# Tuning a two-helix minibinder against a HutD-family protein

The starting design is a 63-residue minibinder that lays two helices against a HutD-family protein from Liquorilactobacillus. Helix 1 runs along the target's Val47 to Lys51 stretch and reaches its Leu32 and Glu33. Helix 2 adds salt bridges to target Lys34 and Glu95.

Target sequence, possibly one domain of the protein: MLLKRAENCQTTQWSGGKTTELYIFPEKSSYLEKNFDFRFSFATVDVKLSKFTSLPGYKRILMPLSNSIELNNGKQDTTIQVGNAYEFDGGTPIESKGISTDVNVMLNHEFNGQISLIEEENKVVKTSMDYIGVFNLGSEIELELKNEKLVLFPKDCVIIDNANGENLNVNLNVVGDVKRIILFEVKKGDEAV

Starting binder: SEKKREEIEDLLDLLKQFTDEFMEIVNFMIKKGEFKQVHIDEAIYLAKSIGETIERIIKVLLS

The predicted pose of the binder on its target:
Amino acid sequence: MLLKRAENCQTTQWSGGKTTELYIFPEKSSYLEKNFDFRFSFATVDVKLSKFTSLPGYKRILMPLSNSIELNNGKQDTTIQVGNAYEFDGGTPIESKGISTDVNVMLNHEFNGQISLIEEENKVVKTSMDYIGVFNLGSEIELELKNEKLVLFPKDCVIIDNANGENLNVNLNVVGDVKRIILFEVKKGDEAV
Amino acid sequence: SEKKREEIEDLLDLLKQFTDEFMEIVNFMIKKGEFKQVHIDEAIYLAKSIGETIERIIKVLLS
């Protein structure tokens, strides 16, 4: 398990808000090089009108967390409610209306993925996906996998490398009042997720 | 009108986003010393988006 403390994640300020890169794969890749396979991120959008970066060759999965957002693709508006994941082609021009926080996954053609919101005090995540990100947006949590225990404070993230496709039980226990955990899951290959 | 002002302000936020992203990708290519087609295509997209956003602002000013 790779523990990423909140202070060790890179945050970029941009004109409409901030984006924190939680994980990028492969580790030697970069967002600006456009040579990554997948990327997990968390963002705060502080302007009413913004645009998603054009990323031809990538899919994007977006989940708003604080307010609903309205997406416009040039033809019609689609409202995405808090906690609902929405997948779209990264090369499609899409405007976003709404001030909100969000989480996002960018995936090249080799990977499929999903984003889930966990609001339970105790959860066992059963997964065989190749890479799993556990991002804590709530109170302190205890995470256990294969007799290893970690503590995640607010905005800490854990990356689990499961490239062998093993069946995992990830135990999550919230130690406090605020229950909000984001689960990123990605898998390489032809299988739809 | 108040609605016209708000619309222009929103479009100016969008214009700033595109302009900053355009400058970032062009500066990245210069710093890298490489001009890959994927980055040039992104710059072209951003340049088109800048121009379109300026036209939208002008249309609101003229309305």

All structures and effects on binding here come from computation, with no experiment behind them. Each mutant is built from and compared with the baseline, the best design so far. Residues belong to the binder unless marked as the target's.

## 1. What do histidine in place of Asp10 and arginine in place of Lys16 do?

Prediction: The mutant ranks worse. His10 still rests against target Lys48 and Leu49, but loses aspartate's salt bridge to the lysine. Arg16 keeps the contact with target Ser15, so the missing negative charge is the likelier cause.

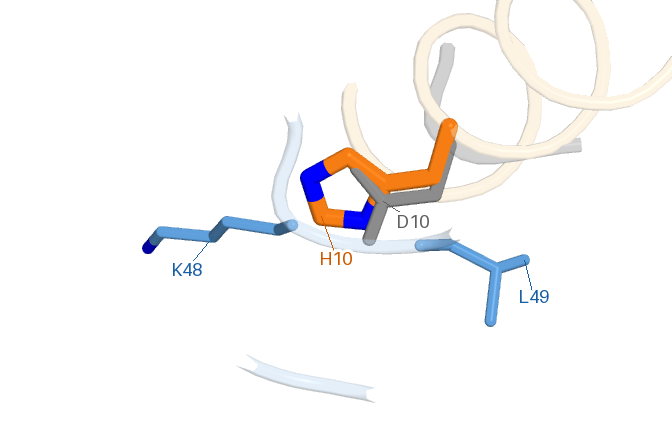
Histidine (orange) in place of Asp10 (gray), with target Lys48 and Leu49 (blue). These views use one predicted model apiece and draw its polar contacts as dashes; a bond that most other predictions lack is treated as absent in the text.

## 2. How about aspartate in place of Glu21 and histidine in place of Arg56?

Prediction: This pair underperforms in silico. Either acid at 21 only grazes target Thr53. On helix 2, the shorter, mostly neutral histidine gives up Arg56's salt bridge to target Glu95, which probably explains the drop.

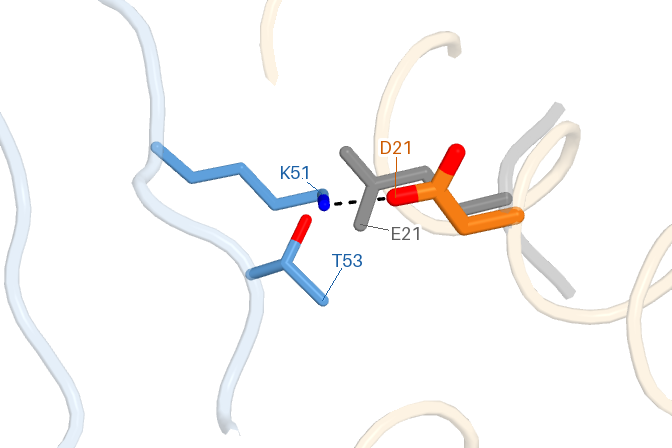
Aspartate in place of Glu21, near target Lys51 and Thr53.

## 3. What follows from alanine in place of Lys16 and lysine in place of Leu62?

Prediction: It ranks better and becomes the baseline. Ala16 retains little of lysine's contact with target Ser15, and position 62 stays off the interface. The contacts do not explain the gain.

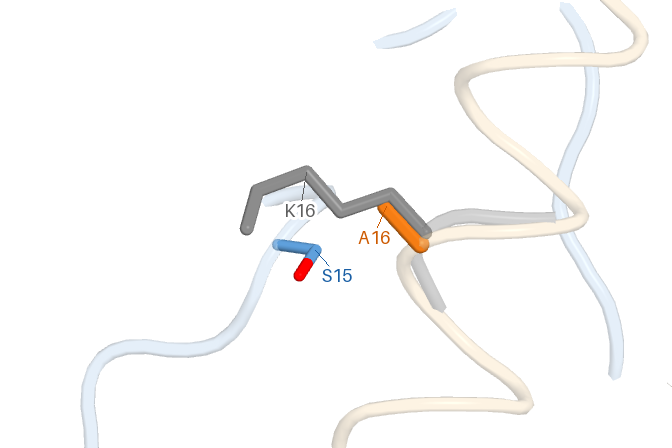
Alanine in place of Lys16, beside target Ser15.

## 4. What about aspartate in place of Glu7 and glycine in place of Asp20?

Prediction: The mutant outperforms the baseline in silico, and both replacements carry forward. Position 7 has no lasting target contact either way. Hydrogen bonds from Asp20 to target Ser15 and from Glu21 to target Thr53 disappear, leaving the improvement without an obvious structural cause.

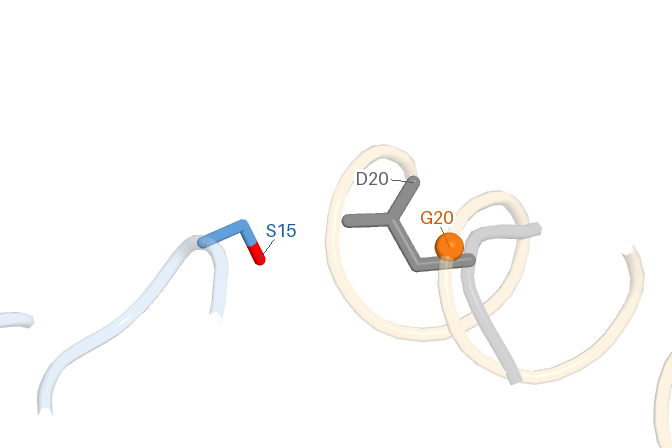
Glycine in place of Asp20, near target Ser15.

## 5. How do leucine in place of Phe28 and asparagine in place of His39 fare?

Prediction: They rank far worse. Phe28 covers target Leu32 and Glu33, while leucine reaches only Leu32. Asn39 loses histidine's contact with target Glu33 and its hydrogen bond to the target Leu32 backbone, and Val38 parts from target Lys34. The smaller side chains seem unable to fill this patch.

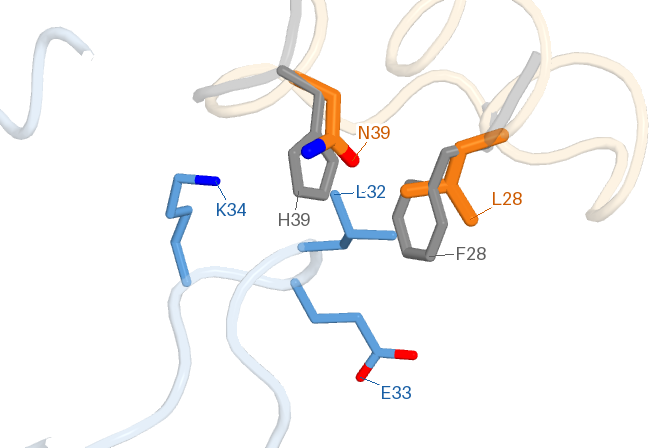
Leucine in place of Phe28 and asparagine in place of His39, with target Leu32, Glu33 and Lys34.

## 6. What happens with methionine in place of Asp13 and glycine in place of Tyr45?

Prediction: Affinity is expected to fall sharply. Met13 meets target Val47 as aspartate does, but Gly45 loses tyrosine's contact with target Ser54. Gln17 also leaves target Ser50, although Glu21 regains its hydrogen bond to target Thr53. Removing the aromatic ring is the likelier culprit.

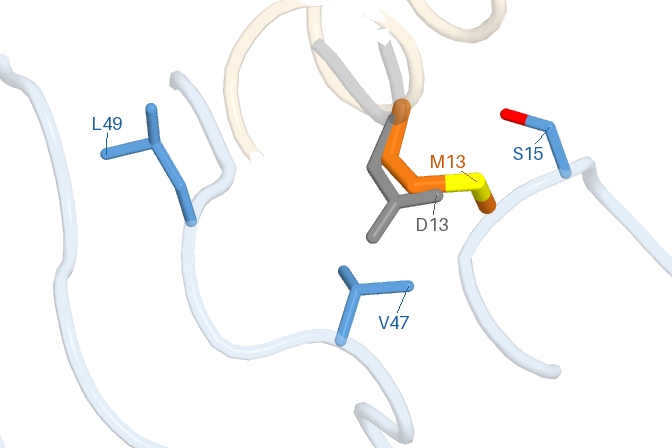
Methionine in place of Asp13, with target Ser15, Val47 and Leu49.

## 7. What do leucine in place of Phe18 and glycine in place of Ser49 do?

Prediction: The pair is expected to enhance affinity and joins the baseline. Leu18 keeps phenylalanine's contact with target Lys51, Gly49 now brushes that lysine, and Tyr45 gains contact with target Pro93. Less bulk may let the helices settle closer, though neither replacement can be credited alone.

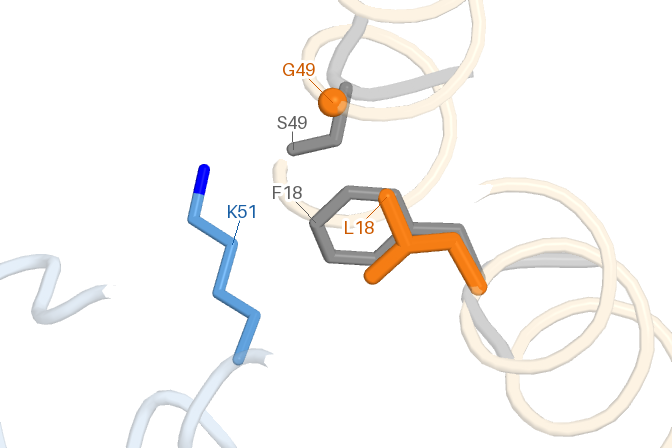
Leucine in place of Phe18 and glycine in place of Ser49, around target Lys51.

## 8. How about isoleucine in place of Leu14 and valine in place of Ile25?

Prediction: This mutant ranks worse. Ile14 keeps leucine's contacts with target Leu49, Ser50 and Lys51 and adds target Glu95, while Gln17 shifts its packing from target Ser50 to Lys51. Val25 loses a faint touch on target Leu32. Isoleucine branches nearer the backbone, which may disturb the fit despite the added contact.

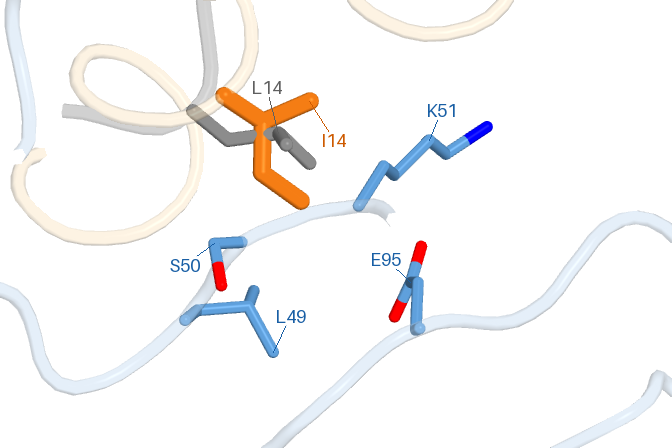
Isoleucine in place of Leu14, with target Leu49, Ser50, Lys51 and Glu95.

## 9. What follows from valine in place of Leu18 and proline in place of Glu21?

Prediction: It underperforms badly in silico. Val18 still meets target Lys51, while Pro21 loses a light contact with target Thr53. Asp10 leaves target Lys48, and Gln17 gains a hydrogen bond to the target Leu49 backbone. Proline cannot donate a helical hydrogen bond, so helix 1 may be distorted.

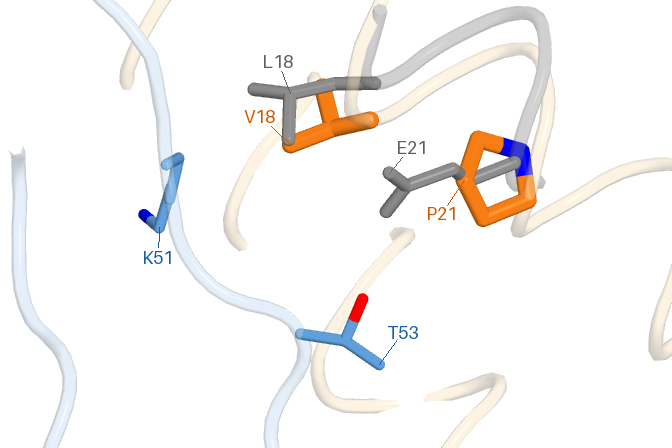
Valine in place of Leu18 and proline in place of Glu21, with target Lys51 and Thr53.

## 10. What about threonine in place of Leu14 and tyrosine in place of Gln17?

Prediction: The mutant ranks far worse and cannot be placed reliably on the target. In the baseline, Leu14 lies across the target's Leu49 to Lys51 strand, and Gln17 hydrogen-bonds to that strand's backbone. Changing both plausibly removes a central anchor.

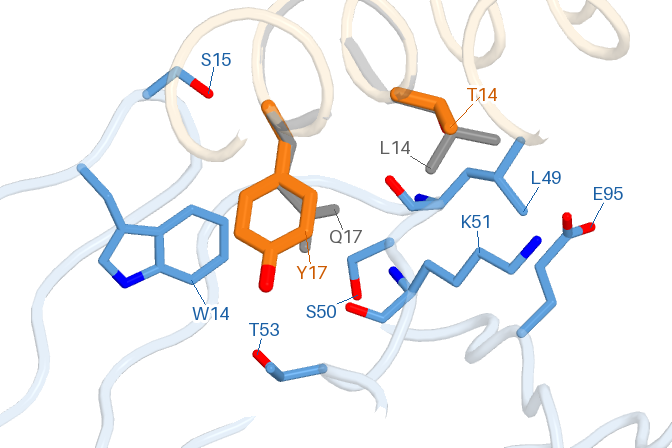
Threonine in place of Leu14 and tyrosine in place of Gln17, overlaid on the baseline pose with target Trp14, Ser15, Leu49, Ser50 and Lys51.

## 11. How do glutamine in place of Lys32 and arginine in place of Glu42 fare?

Prediction: They are expected to reduce affinity greatly. The salt bridges from Lys32 to target Glu33 and from Glu42 to target Lys34 give way to glancing contacts. Glu24 also loses its packing with target Leu32, as does His39 with target Glu33. This patch appears to need complementary charges.

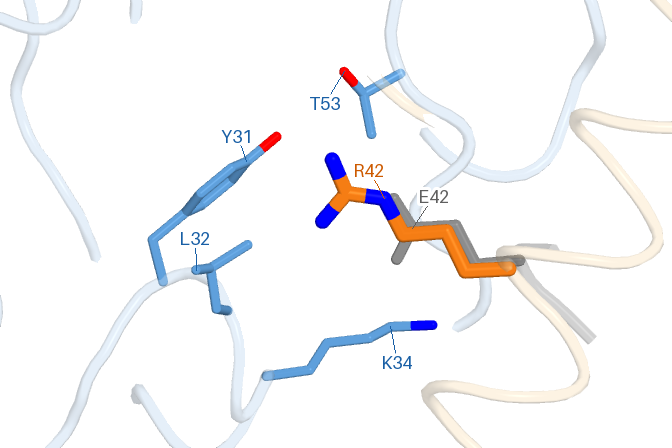
Arginine in place of Glu42, with target Tyr31, Leu32, Lys34 and Thr53.

## 12. What happens with aspartate in place of Glu21 and tyrosine in place of Glu42?

Prediction: The result ranks worse. Tyr42 lies against target Lys34, Thr53 and Ser54 but cannot make glutamate's salt bridge, and Asp21 loses a marginal contact with target Thr53. The added packing apparently does not repay the lost charge pair.

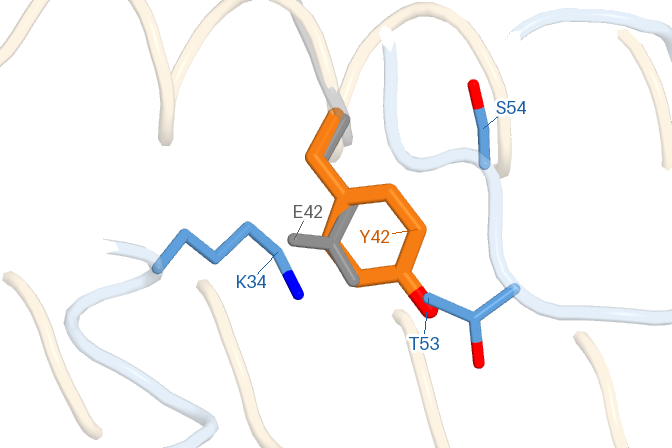
Tyrosine in place of Glu42, with target Lys34, Thr53 and Ser54.

## 13. What do tyrosine in place of Asp10 and proline in place of Leu11 do?

Prediction: A large loss of affinity is expected. Tyr10 keeps the contacts with target Lys48 and Leu49 and adds a hydrogen bond to the lysine, while position 11 skims target Leu49 as before. These contacts do not account for the loss, but proline may disrupt helix 1.

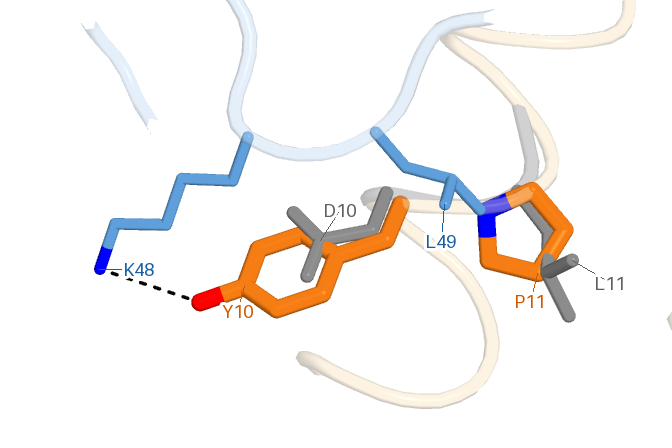
Tyrosine in place of Asp10 and proline in place of Leu11, with target Lys48 and Leu49.

## 14. How about asparagine in place of Leu14 and glutamine in place of Glu42?

Prediction: This pair ranks far worse, with no trustworthy model of the complex. Asparagine puts a polar group where Leu14 covers the target strand, and glutamine removes the charge that pairs with target Lys34. Either or both could be responsible.

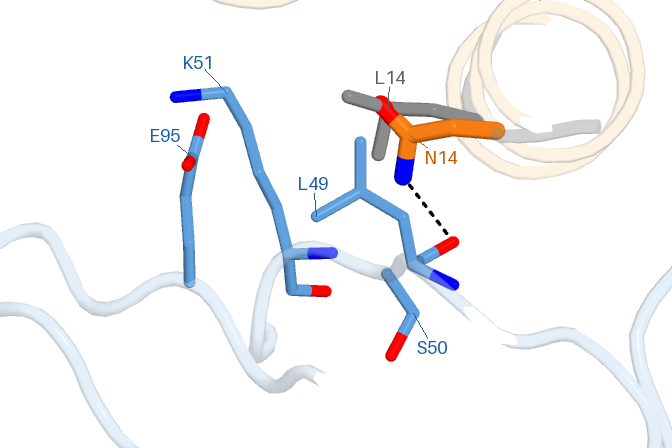
Asparagine in place of Leu14, with target Leu49, Ser50, Lys51 and Glu95.

## 15. What follows from serine in place of Gln17 and glutamine in place of Glu52?

Prediction: The mutant underperforms in silico. Ser17 keeps the contact with target Trp14 and the backbone hydrogen bond to target Ser15. It loses target Ser50 and the bond to the target Lys51 backbone, probably because it is too short. Position 52 only brushes target Lys51 in either form.

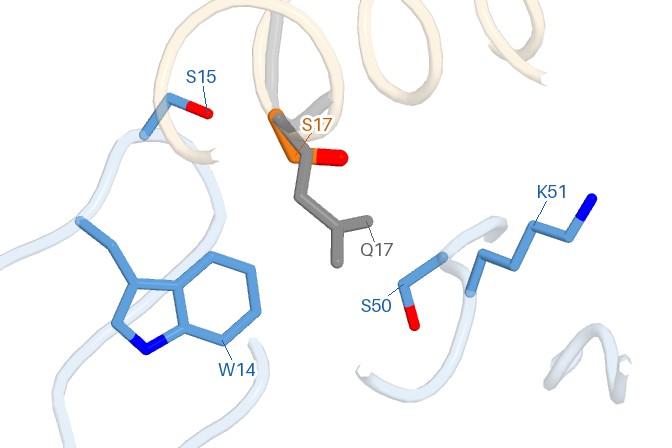
Serine in place of Gln17, with target Trp14, Ser15, Ser50 and Lys51.

## 16. What about phenylalanine in place of Ala16 and proline in place of Leu18?

Prediction: It ranks far worse, and its position on the target is uncertain. In the baseline, Ala16 grazes target Ser15 and Leu18 sits against target Lys51. A proline in the middle of helix 1 is the main suspect, though phenylalanine's bulk may contribute.

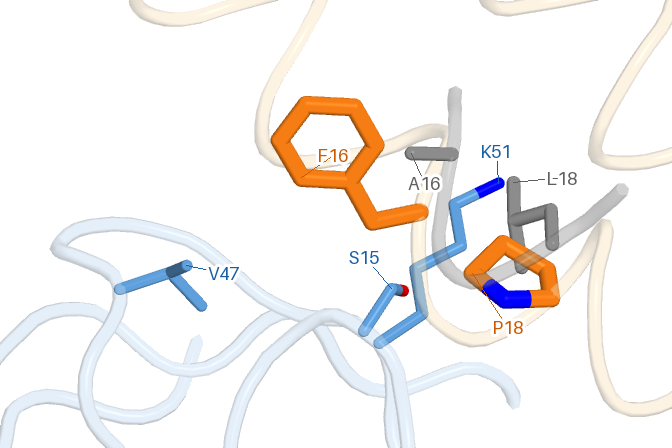
Phenylalanine in place of Ala16 and proline in place of Leu18, with target Ser15, Val47 and Lys51.

## 17. How do lysine in place of Ala16 and leucine in place of Lys62 fare?

Prediction: They rank about the same, so the baseline stays. Lys16 skims target Ser15 as alanine does, and position 62 remains off the interface. This undoes mutant 3 at no clear cost, suggesting that the earlier gain depends on the surrounding sequence.

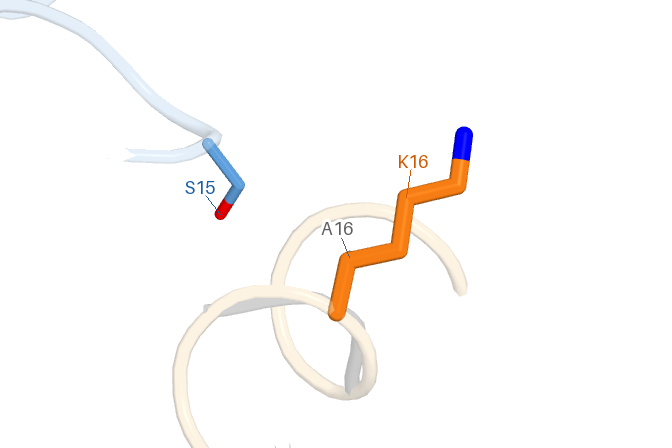
Lysine in place of Ala16, beside target Ser15.

## What this target wants from a binder

The best design is mutant 7, which ranks far better than the start and has a confidently modelled interface. It carries Asp7, Ala16, Leu18, Gly20, Gly49 and Lys62.

Final binder: SEKKREDIEDLLDLLAQLTGEFMEIVNFMIKKGEFKQVHIDEAIYLAKGIGETIERIIKVLKS

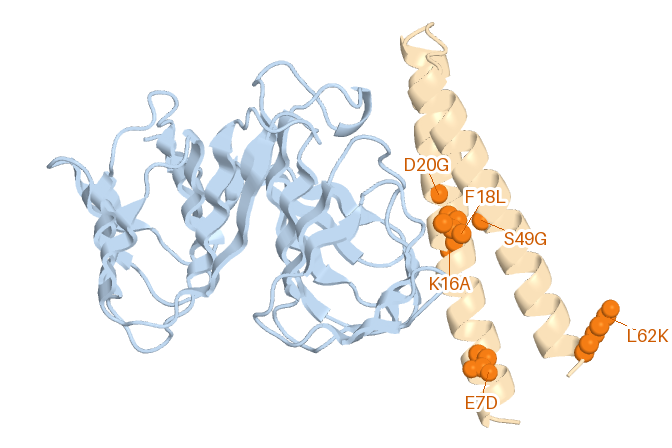
The final complex, with the target pale blue, the binder pale orange and the side chains changed from the start as orange spheres.

Along the target's Leu49 to Lys51 strand, the predictions favor leucine at 14 for nonpolar packing and glutamine at 17, long enough to hydrogen-bond to the strand's backbone. Beside target Lys51, they prefer the compact pairing of Leu18 and Gly49.

Around target Leu32 and Glu33, they favor a large aromatic side chain at 28 and a hydrogen-bonding histidine at 39. Tyr45 supplies another ring against target Ser54 and Pro93. Matched charges complete the interface: Lys32 with target Glu33, Glu42 with target Lys34, and Arg56 with target Glu95.

The predictions disfavor prolines in helix 1, polar residues at 14, smaller side chains at 28, 39 and 45, and the loss of those salt bridges. Because every mutant changes two residues, each preference for a single position remains an inference.